The binder covers a patch of a bacterial SocA family protein where helices and loops meet. Tryptophans and alanines form its nonpolar part, and glutamates and aspartates supply negative charge.

Target sequence: MTPTPNSPPYPALTIARWFVAWAEAQQADLSNLKLQKLLYYAQGYWLAKTGGPLFNGPIQAWTHGPVVPEVYHHFKAFGSSDLALGDDPFDWPEVADAPTQLLIEIWEKLGSLAAWRLRDMTHDEPPWQEHFVPDVKDLEIPHDALKRHFGALLSVG

Starting minibinder, 65 residues: MLTYEEMKAAVEKISTLEEARELLRKYREEEPDGMARIAMIMYILLRKKFGATPEVKELIMEFVR

Backbone model:
Amino acid sequence: MTPTPNSPPYPALTIARWFVAWAEAQQADLSNLKLQKLLYYAQGYWLAKTGGPLFNGPIQAWTHGPVVPEVYHHFKAFGSSDLALGDDPFDWPEVADAPTQLLIEIWEKLGSLAAWRLRDMTHDEPPWQEHFVPDVKDLEIPHDALKRHFGALLSVG
Amino acid sequence: MLTYEEMKAAVEKISTLEEARELLRKYREEEPDGMARIAMIMYILLRKKFGATPEVKELIMEFVR
């Protein structure tokens, strides 16, 4: 088992499990589709704020919006059902205070939105629009595209 | 700044949810601005030790509201 780092970037599943645990503790709904959108927004805002990624691994432009493939496949067995940690032997890795504050802000702003609403939002945003090509499988959304989009959002007063 | 290892060690020493409540009160006094992170870590530790019961969830929600 590779130890979890004390600072970003974290393994993508570390951040994914954070959201699942947070939703579980708050008794809130969290599907795989919704998780993927929250990961996309968390990575984008972190990249824009800090210049580096929050978590490792690519975000790809899929038909229903941005996806972190490793996380998607990890939770695929849940289908459309709400996610749970279950008896996963994964030990809890530390997530530092600053990234945790971002994750809470993401959840507070977006966590109550339905998964389909979040998907529609991503379809109206350049990172997905510029990297989704019909009939071309799973193009990566580069960090620079995320930085540009989310950087512009942070600049709007 | 409270670390995961410090919280893990503290949770290993307790036997009841009331003791867990006292840890959470202590942590809130020591680090009120970090309480969301602390509550998340404590949920994972308490969940592992006592189970994902309504009582554990309600205890944690008491400190994040």
């Amino acid at each position: 088992m590779t130890p979890t780092p004390n600072s970003p970037p974290y393994p993508a599943l570390t951040i994914a499990r954070w959201f699942v645990a947070w939703a579980e503790a708050q008794q809130a709904d969290l599907s795989n589709l919704k998780l993927q959108k929250l990961l996309y927004y968390a990575q984008g805002y972190w990249l824009a704020k800090t210049g580096g990624p929050l978590f490792n691994g690519p975000i790809q432009a899929w038909t229903h919006g941005p996806v972190v493939p490793e996380v998607y496949h990890h939770f695929k067995a849940f289908g459309s059902s709400d996610l749970a940690l279950g008896d996963d032997p994964f030990d809890w890795p530390e997530v530092a205070d600053a990234p945790t504050q971002l994750l809470i802000e993401i959840w507070e702003k977006l966590g109550s939105l339905a998964a389909w609403r979040l998907r529609d939002m991503t379809h109206d945003e350049p990172p997905w629009q510029e990297h989704f090509v019909p009939d071309v499988k799973d193009l990566e959304i580069p960090h620079d595209a995320l930085k540009r989009h989310f950087g512009a959002l942070l600049s709007v007063g | 700044m409270l670390t995961y290892e410090e919280m893990k060690a503290a949770v290993e020493k307790i036997s009841t949810l009331e003791e867990a409540r006292e840890l959470l009160r202590k942590y809130r006094e020591e680090e009120p601005d970090g309480m969301a992170r602390i509550a998340m870590i404590m949920y994972i530790l308490l969940r592992k030790k006592f189970g994902a019961t309504p009582e554990v969830k309600e205890l944690i929600m008491e400190f994040v509201r």

All structures and binding effects here are computed predictions, not measurements. Each step makes one replacement in the binder and compares it with the reference, the best design so far.

## Step 1: position 47

What does Arg47Met do in helix 3? It probably ranks worse, so arginine stays. Arg47 forms a salt bridge with target Glu24, lies against Leu85 and hydrogen-bonds to the Gly86 backbone. Methionine can supply neither polar link, which may be why the variant has no reliable placement.

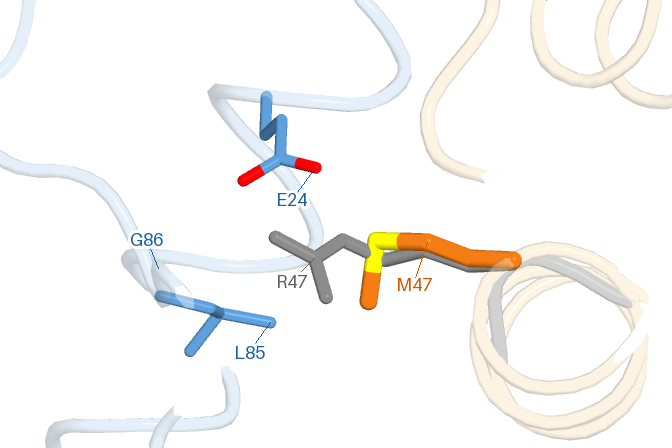
Arg47Met overlaid on the earlier pose, with the old side chain gray, the new one orange and target Glu24, Leu85 and Gly86 blue. Dashes in these pictures mark polar contacts in a single prediction; the text follows the consensus of the predictions, so the two can differ.

## Step 2: position 4

How does Tyr4Lys fare in helix 1? Predicted affinity increases, and this becomes the reference. Lysine keeps tyrosine's packing against target Glu94 but loses the backbone hydrogen bond, and the binder shifts. A positive charge plausibly suits this acidic loop, though the shift makes the cause uncertain.

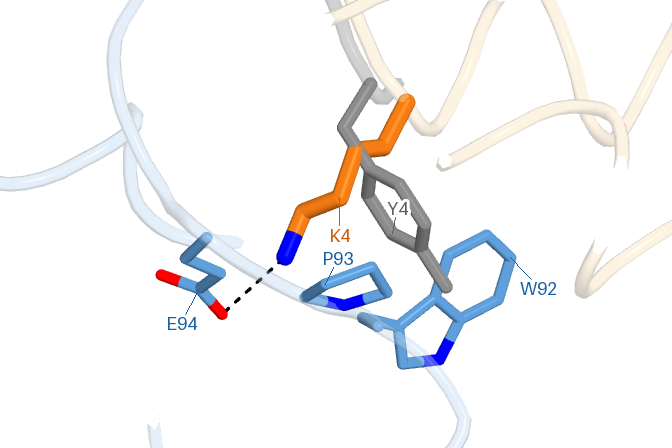
Tyr4Lys beside target Trp92, Pro93 and Glu94.

## Step 3: position 8

What follows from Lys8Leu, one turn along the helix? The ranking is about the same, and Lys8 remains. Neither side chain touches the target consistently. Binder Ile41 gains contact with target Glu94, without evident benefit.

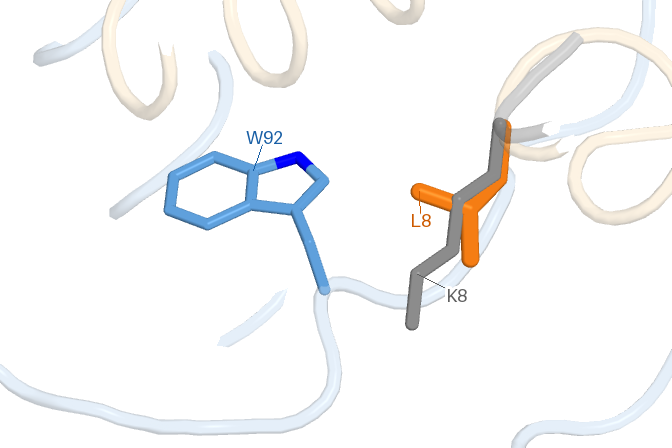
Lys8Leu with target Trp92.

## Step 4: position 44

How does helix 3 take Ile44Glu? The predicted loss is large, and isoleucine stays. Ile44 only grazes target Ala21 and Leu85, yet the glutamate variant cannot be placed with confidence. A charge beside these nonpolar residues may shed water without finding a partner.

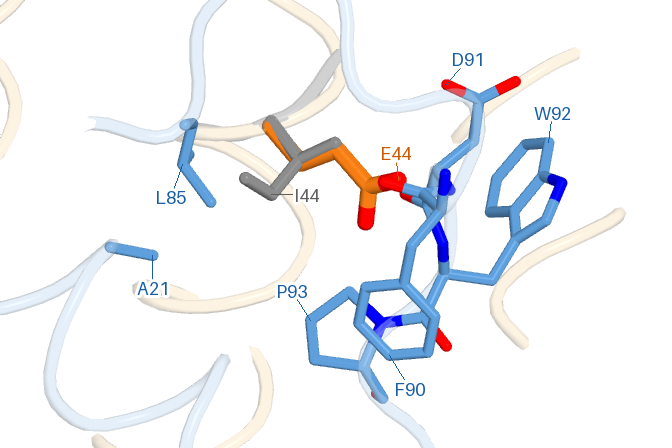
Ile44Glu overlaid on the earlier pose, near target Ala21, Leu85, Asp91 and Trp92.

## Step 5: position 43

What about Tyr43Lys next door? It ranks far worse and is dropped. Tyrosine hydrogen-bonds to target Glu24 and rests against Glu24 and Ala25, whereas lysine leaves the binding mode uncertain. A complementary charge apparently cannot replace the ring and its hydroxyl.

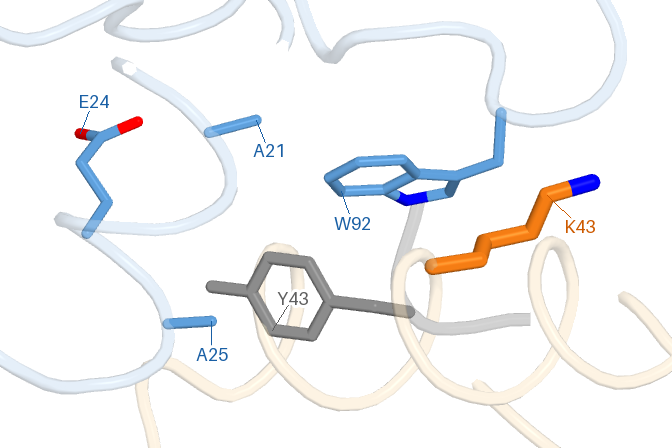
Tyr43Lys with target Ala21, Glu24, Ala25 and Trp92.

## Step 6: position 37

What is the effect of Arg37Tyr, earlier in helix 3? Predicted affinity decreases sharply, so Arg37 is kept. Arginine lies against target Ala96 and forms a salt bridge with Asp97. Tyrosine yields no dependable complex, perhaps because a neutral ring cannot preserve that pairing.

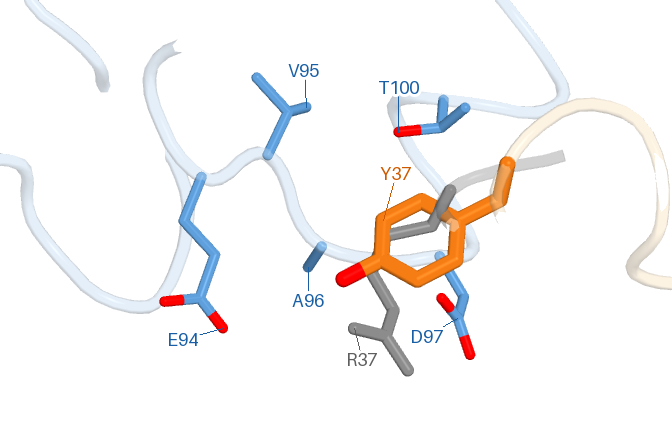
Arg37Tyr near target Ala96, Asp97 and Thr100.

## Step 7: position 37

How does Arg37Lys compare with the reference? It is predicted to bind far more weakly and is discarded. The charge is preserved, but no trustworthy arrangement emerges. Taken with the tyrosine result, this suggests that target Asp97 needs arginine's reach or its broad hydrogen-bonding tip.

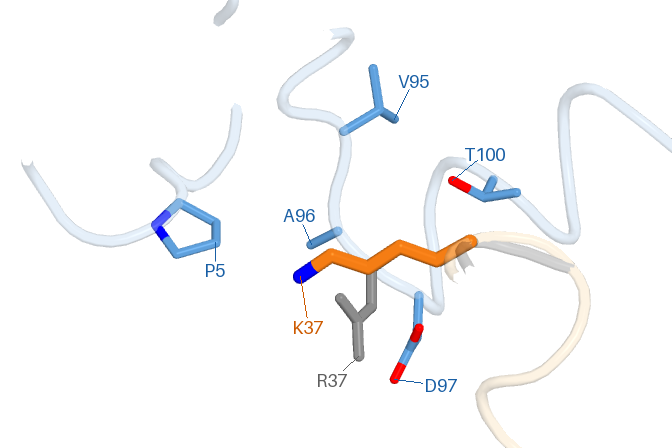
Arg37Lys overlaid on the earlier pose, near target Ala96, Asp97 and Thr100.

## Step 8: position 57

What does Lys57Val bring to helix 4? It brings a predicted loss, and lysine stays. Lys57 stretches across target Glu24, Ala25 and Gln27, while valine reaches only Ala25. Binder Arg47 also loses its packing against target Glu24. Length seems useful here, and charge may be too.

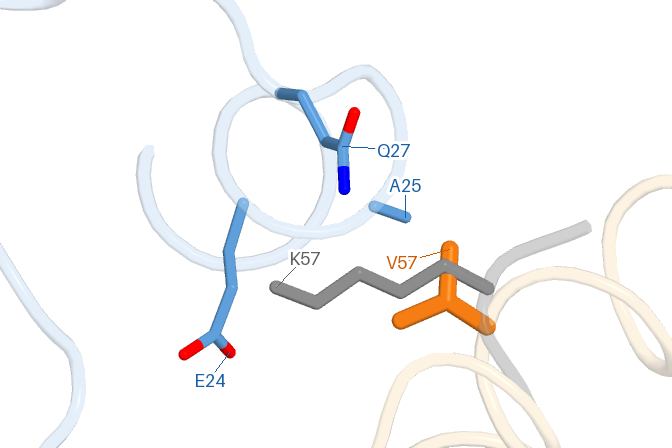
Lys57Val with target Glu24, Ala25 and Gln27.

## Step 9: position 44

Where does Ile44Asp rank? Far worse, so the reference holds. Isoleucine's light contact with target Ala21 and Leu85 gives way to an unreliable model. Two acids of different length now fare alike, pointing to charge or lost nonpolar surface as the problem.

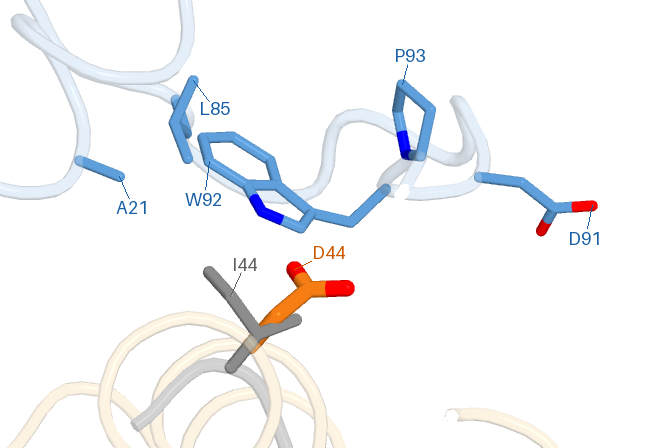
Ile44Asp near target Ala21, Leu85, Asp91 and Trp92.

## Step 10: position 45

What happens with Leu45Ile in helix 3? It is predicted to be tolerated, with no clear change, and is not adopted. Neither isomer engages the target steadily. Binder Arg47 loses its packing against target Glu24, so that contact alone probably does not explain step 8.

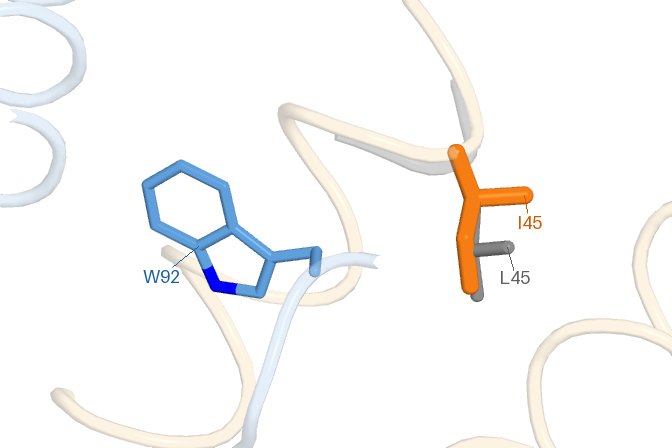
Leu45Ile with target Trp92.

## Step 11: position 34

What does Gly34Ser do in the loop before helix 3? It gives a predicted gain and is carried forward. Glycine merely brushes target Asp97, while serine hydrogen-bonds to it. Binder Ile41 and Met61 gain packing against target Glu94 and Trp22, respectively, and binder Glu31 no longer sits close to the like charge of target Asp97. The new bond, added packing and reduced repulsion may all contribute.

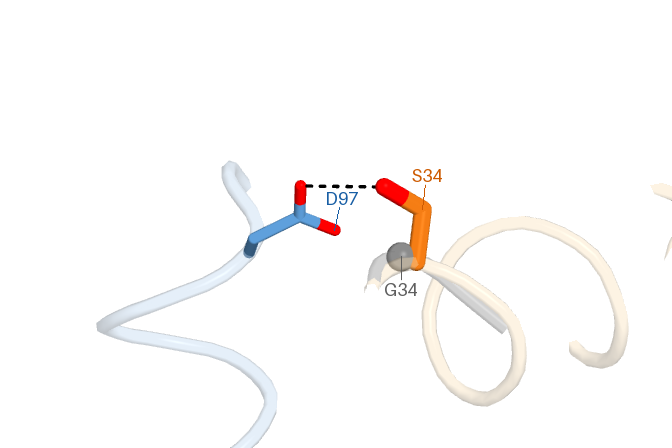
Gly34Ser beside target Asp97.

## Step 12: position 54

How does Pro54Glu fare in helix 4? It probably ranks worse, and proline is retained. Both residues only skim target Gln27, so any cost may be indirect. Binder Lys4 loses a salt bridge that it makes with target Asp91 in the current reference, and binder Arg47 loses its hydrogen bond to target Gly86.

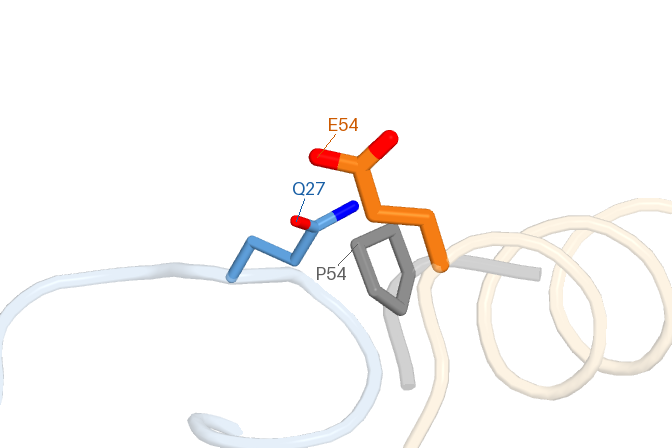
Pro54Glu beside target Gln27.

## Step 13: position 4

What if Lys4Tyr restores the starting residue? It is predicted to be highly damaging, so lysine stays. In this reference Lys4 pairs with target Asp91, hydrogen-bonds to the Trp92 backbone, and holds Glu94 through packing and a backbone hydrogen bond. The tyrosine variant has no convincing placement, possibly for want of the charge.

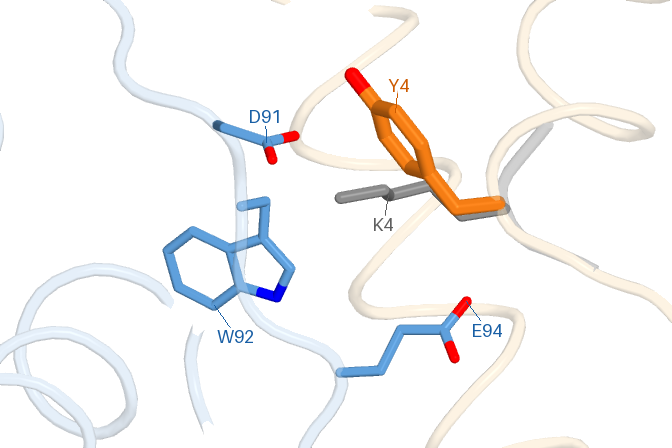
Lys4Tyr overlaid on the earlier pose, with target Asp91, Trp92 and Glu94.

## Step 14: position 2

What comes of Leu2Val at the start of the chain? Predicted affinity is essentially unchanged, and leucine remains. Neither residue makes lasting contact with the target. Binder Met40 loses its packing against target Trp92 at no apparent cost.

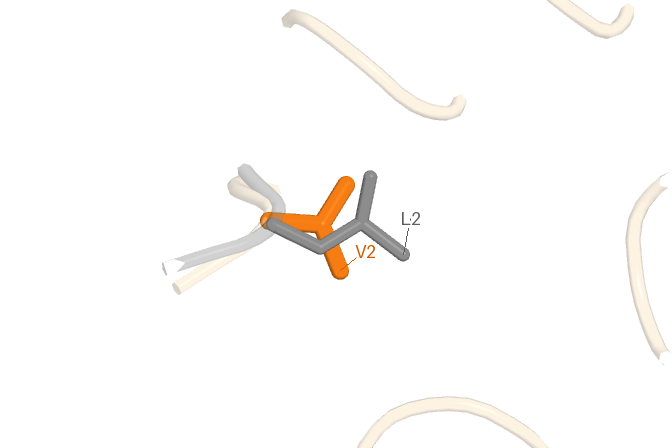
Leu2Val, with no target residue close enough to draw.

## Step 15: position 40

How does helix 3 respond to Met40Leu? The variant is predicted to bind more tightly and becomes the reference. Leucine keeps methionine's contacts with target Trp18, Ala21 and Trp22 but gives up Trp92. Binder Ala36 now meets target Ile104, while binder Arg47 and Met61 lose packing against target Glu24 and Trp22, respectively. The less flexible leucine may fit this nonpolar patch better despite its narrower reach.

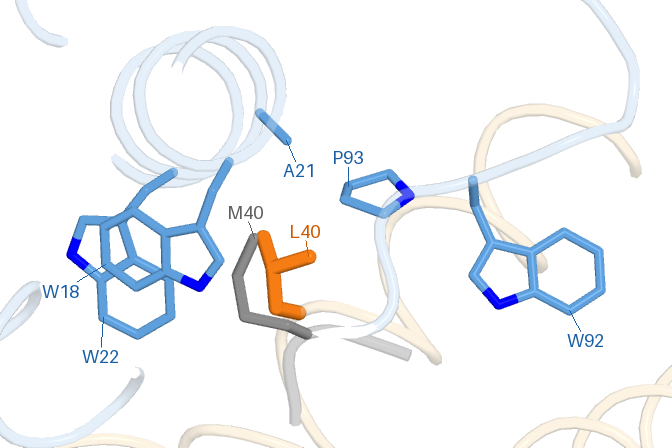
Met40Leu among target Trp18, Ala21, Trp22 and Trp92.

## Step 16: position 52

What does Ala52Ile do in the loop before helix 4? It causes a large predicted loss and is set aside. Alanine scarcely reaches target Glu24, whereas isoleucine rests against it, and binder Arg47 loses its hydrogen bond to the target's Gly86 backbone. The added bulk may disturb the polar arrangement around that arginine.

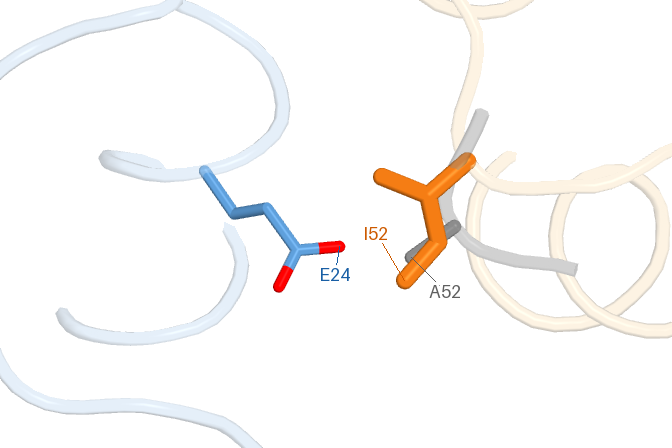
Ala52Ile beside target Glu24.

## Step 17: position 4

How does Lys4Tyr fare now that the binder carries Leu40? It ranks worse, and lysine is kept. Here Lys4 only lies against target Glu94, while tyrosine adds packing against Trp92 and a backbone hydrogen bond with Glu94. These contacts do not explain the result, though lysine's longer-range attraction to the acidic loop might.

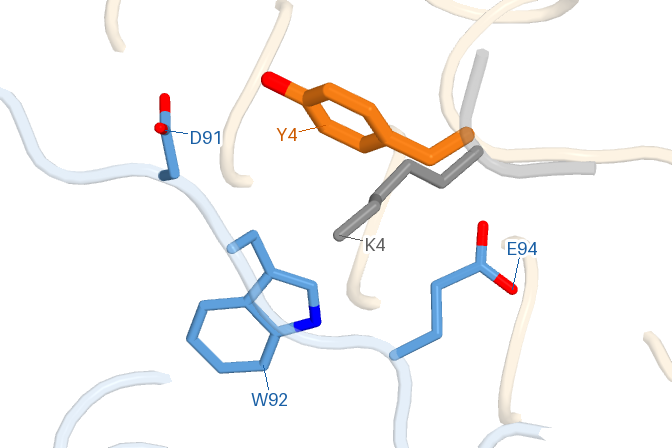
Lys4Tyr with target Asp91, Trp92 and Glu94.

## Step 18: position 48

What is the effect of Lys48Val, late in helix 3? Predicted affinity decreases steeply, leaving the reference unchanged. Lys48 makes only glancing contact with target Pro89, yet with valine the complex cannot be modelled confidently. So slight a contact does not account for the loss.

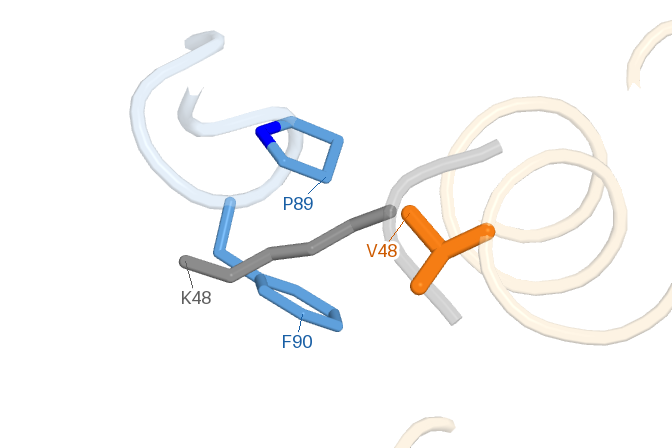
Lys48Val near target Pro89 and Phe90.

## Step 19: position 40

Where does Leu40Val rank? It ranks worse, so leucine stays. Valine still touches target Trp18 and Trp22 but no longer reaches Ala21. Being one carbon shorter, it probably leaves this patch underfilled.

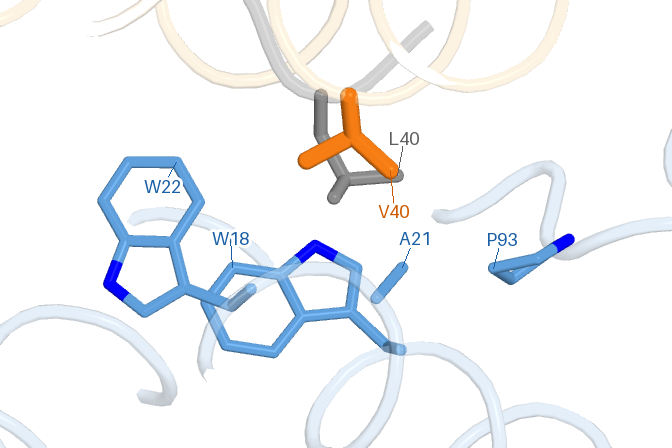
Leu40Val among target Trp18, Ala21 and Trp22.

## The resulting design

The best design carries Tyr4Lys + Gly34Ser + Met40Leu. It ranks far better than the start, and its interface is predicted with confidence.

Final sequence: MLTKEEMKAAVEKISTLEEARELLRKYREEEPDSMARIALIMYILLRKKFGATPEVKELIMEFVR

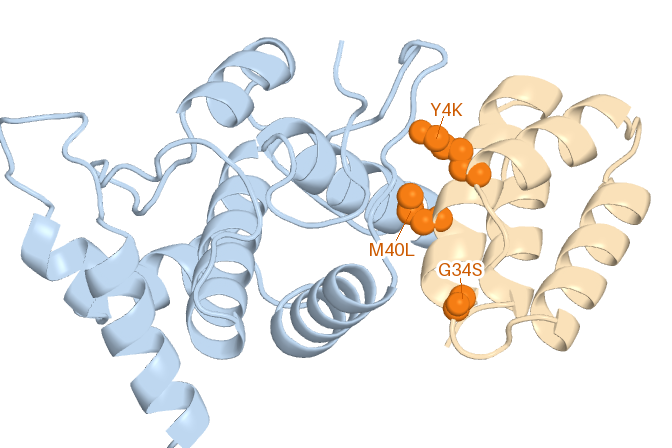
The whole final complex, with the target pale blue, the binder pale orange and the side chains that differ from the start as orange spheres.

## What this target wants

The predictions favor a binder whose helix 3 offers nonpolar side chains flanked by arginines. Leucine at binder position 40 suits target Trp18, Ala21 and Trp22 better than methionine or valine, and binder Ile44 covers target Ala21 and Trp92. On one side, binder Arg37 and Ser34 engage target Asp97. On the other, binder Tyr43, Lys57 and, with less certain benefit, Arg47 gather around target Glu24. Lysine is preferred to tyrosine at binder position 4, beside the target's acidic loop.

In the binder, the predictions disfavor acids at position 44, lysine or tyrosine at 37, lysine at 43, isoleucine at 52, valine at 48 or 57, and probably glutamate at 54. The replacements tried at positions 2, 8 and 45, which lack steady target contact, make little difference.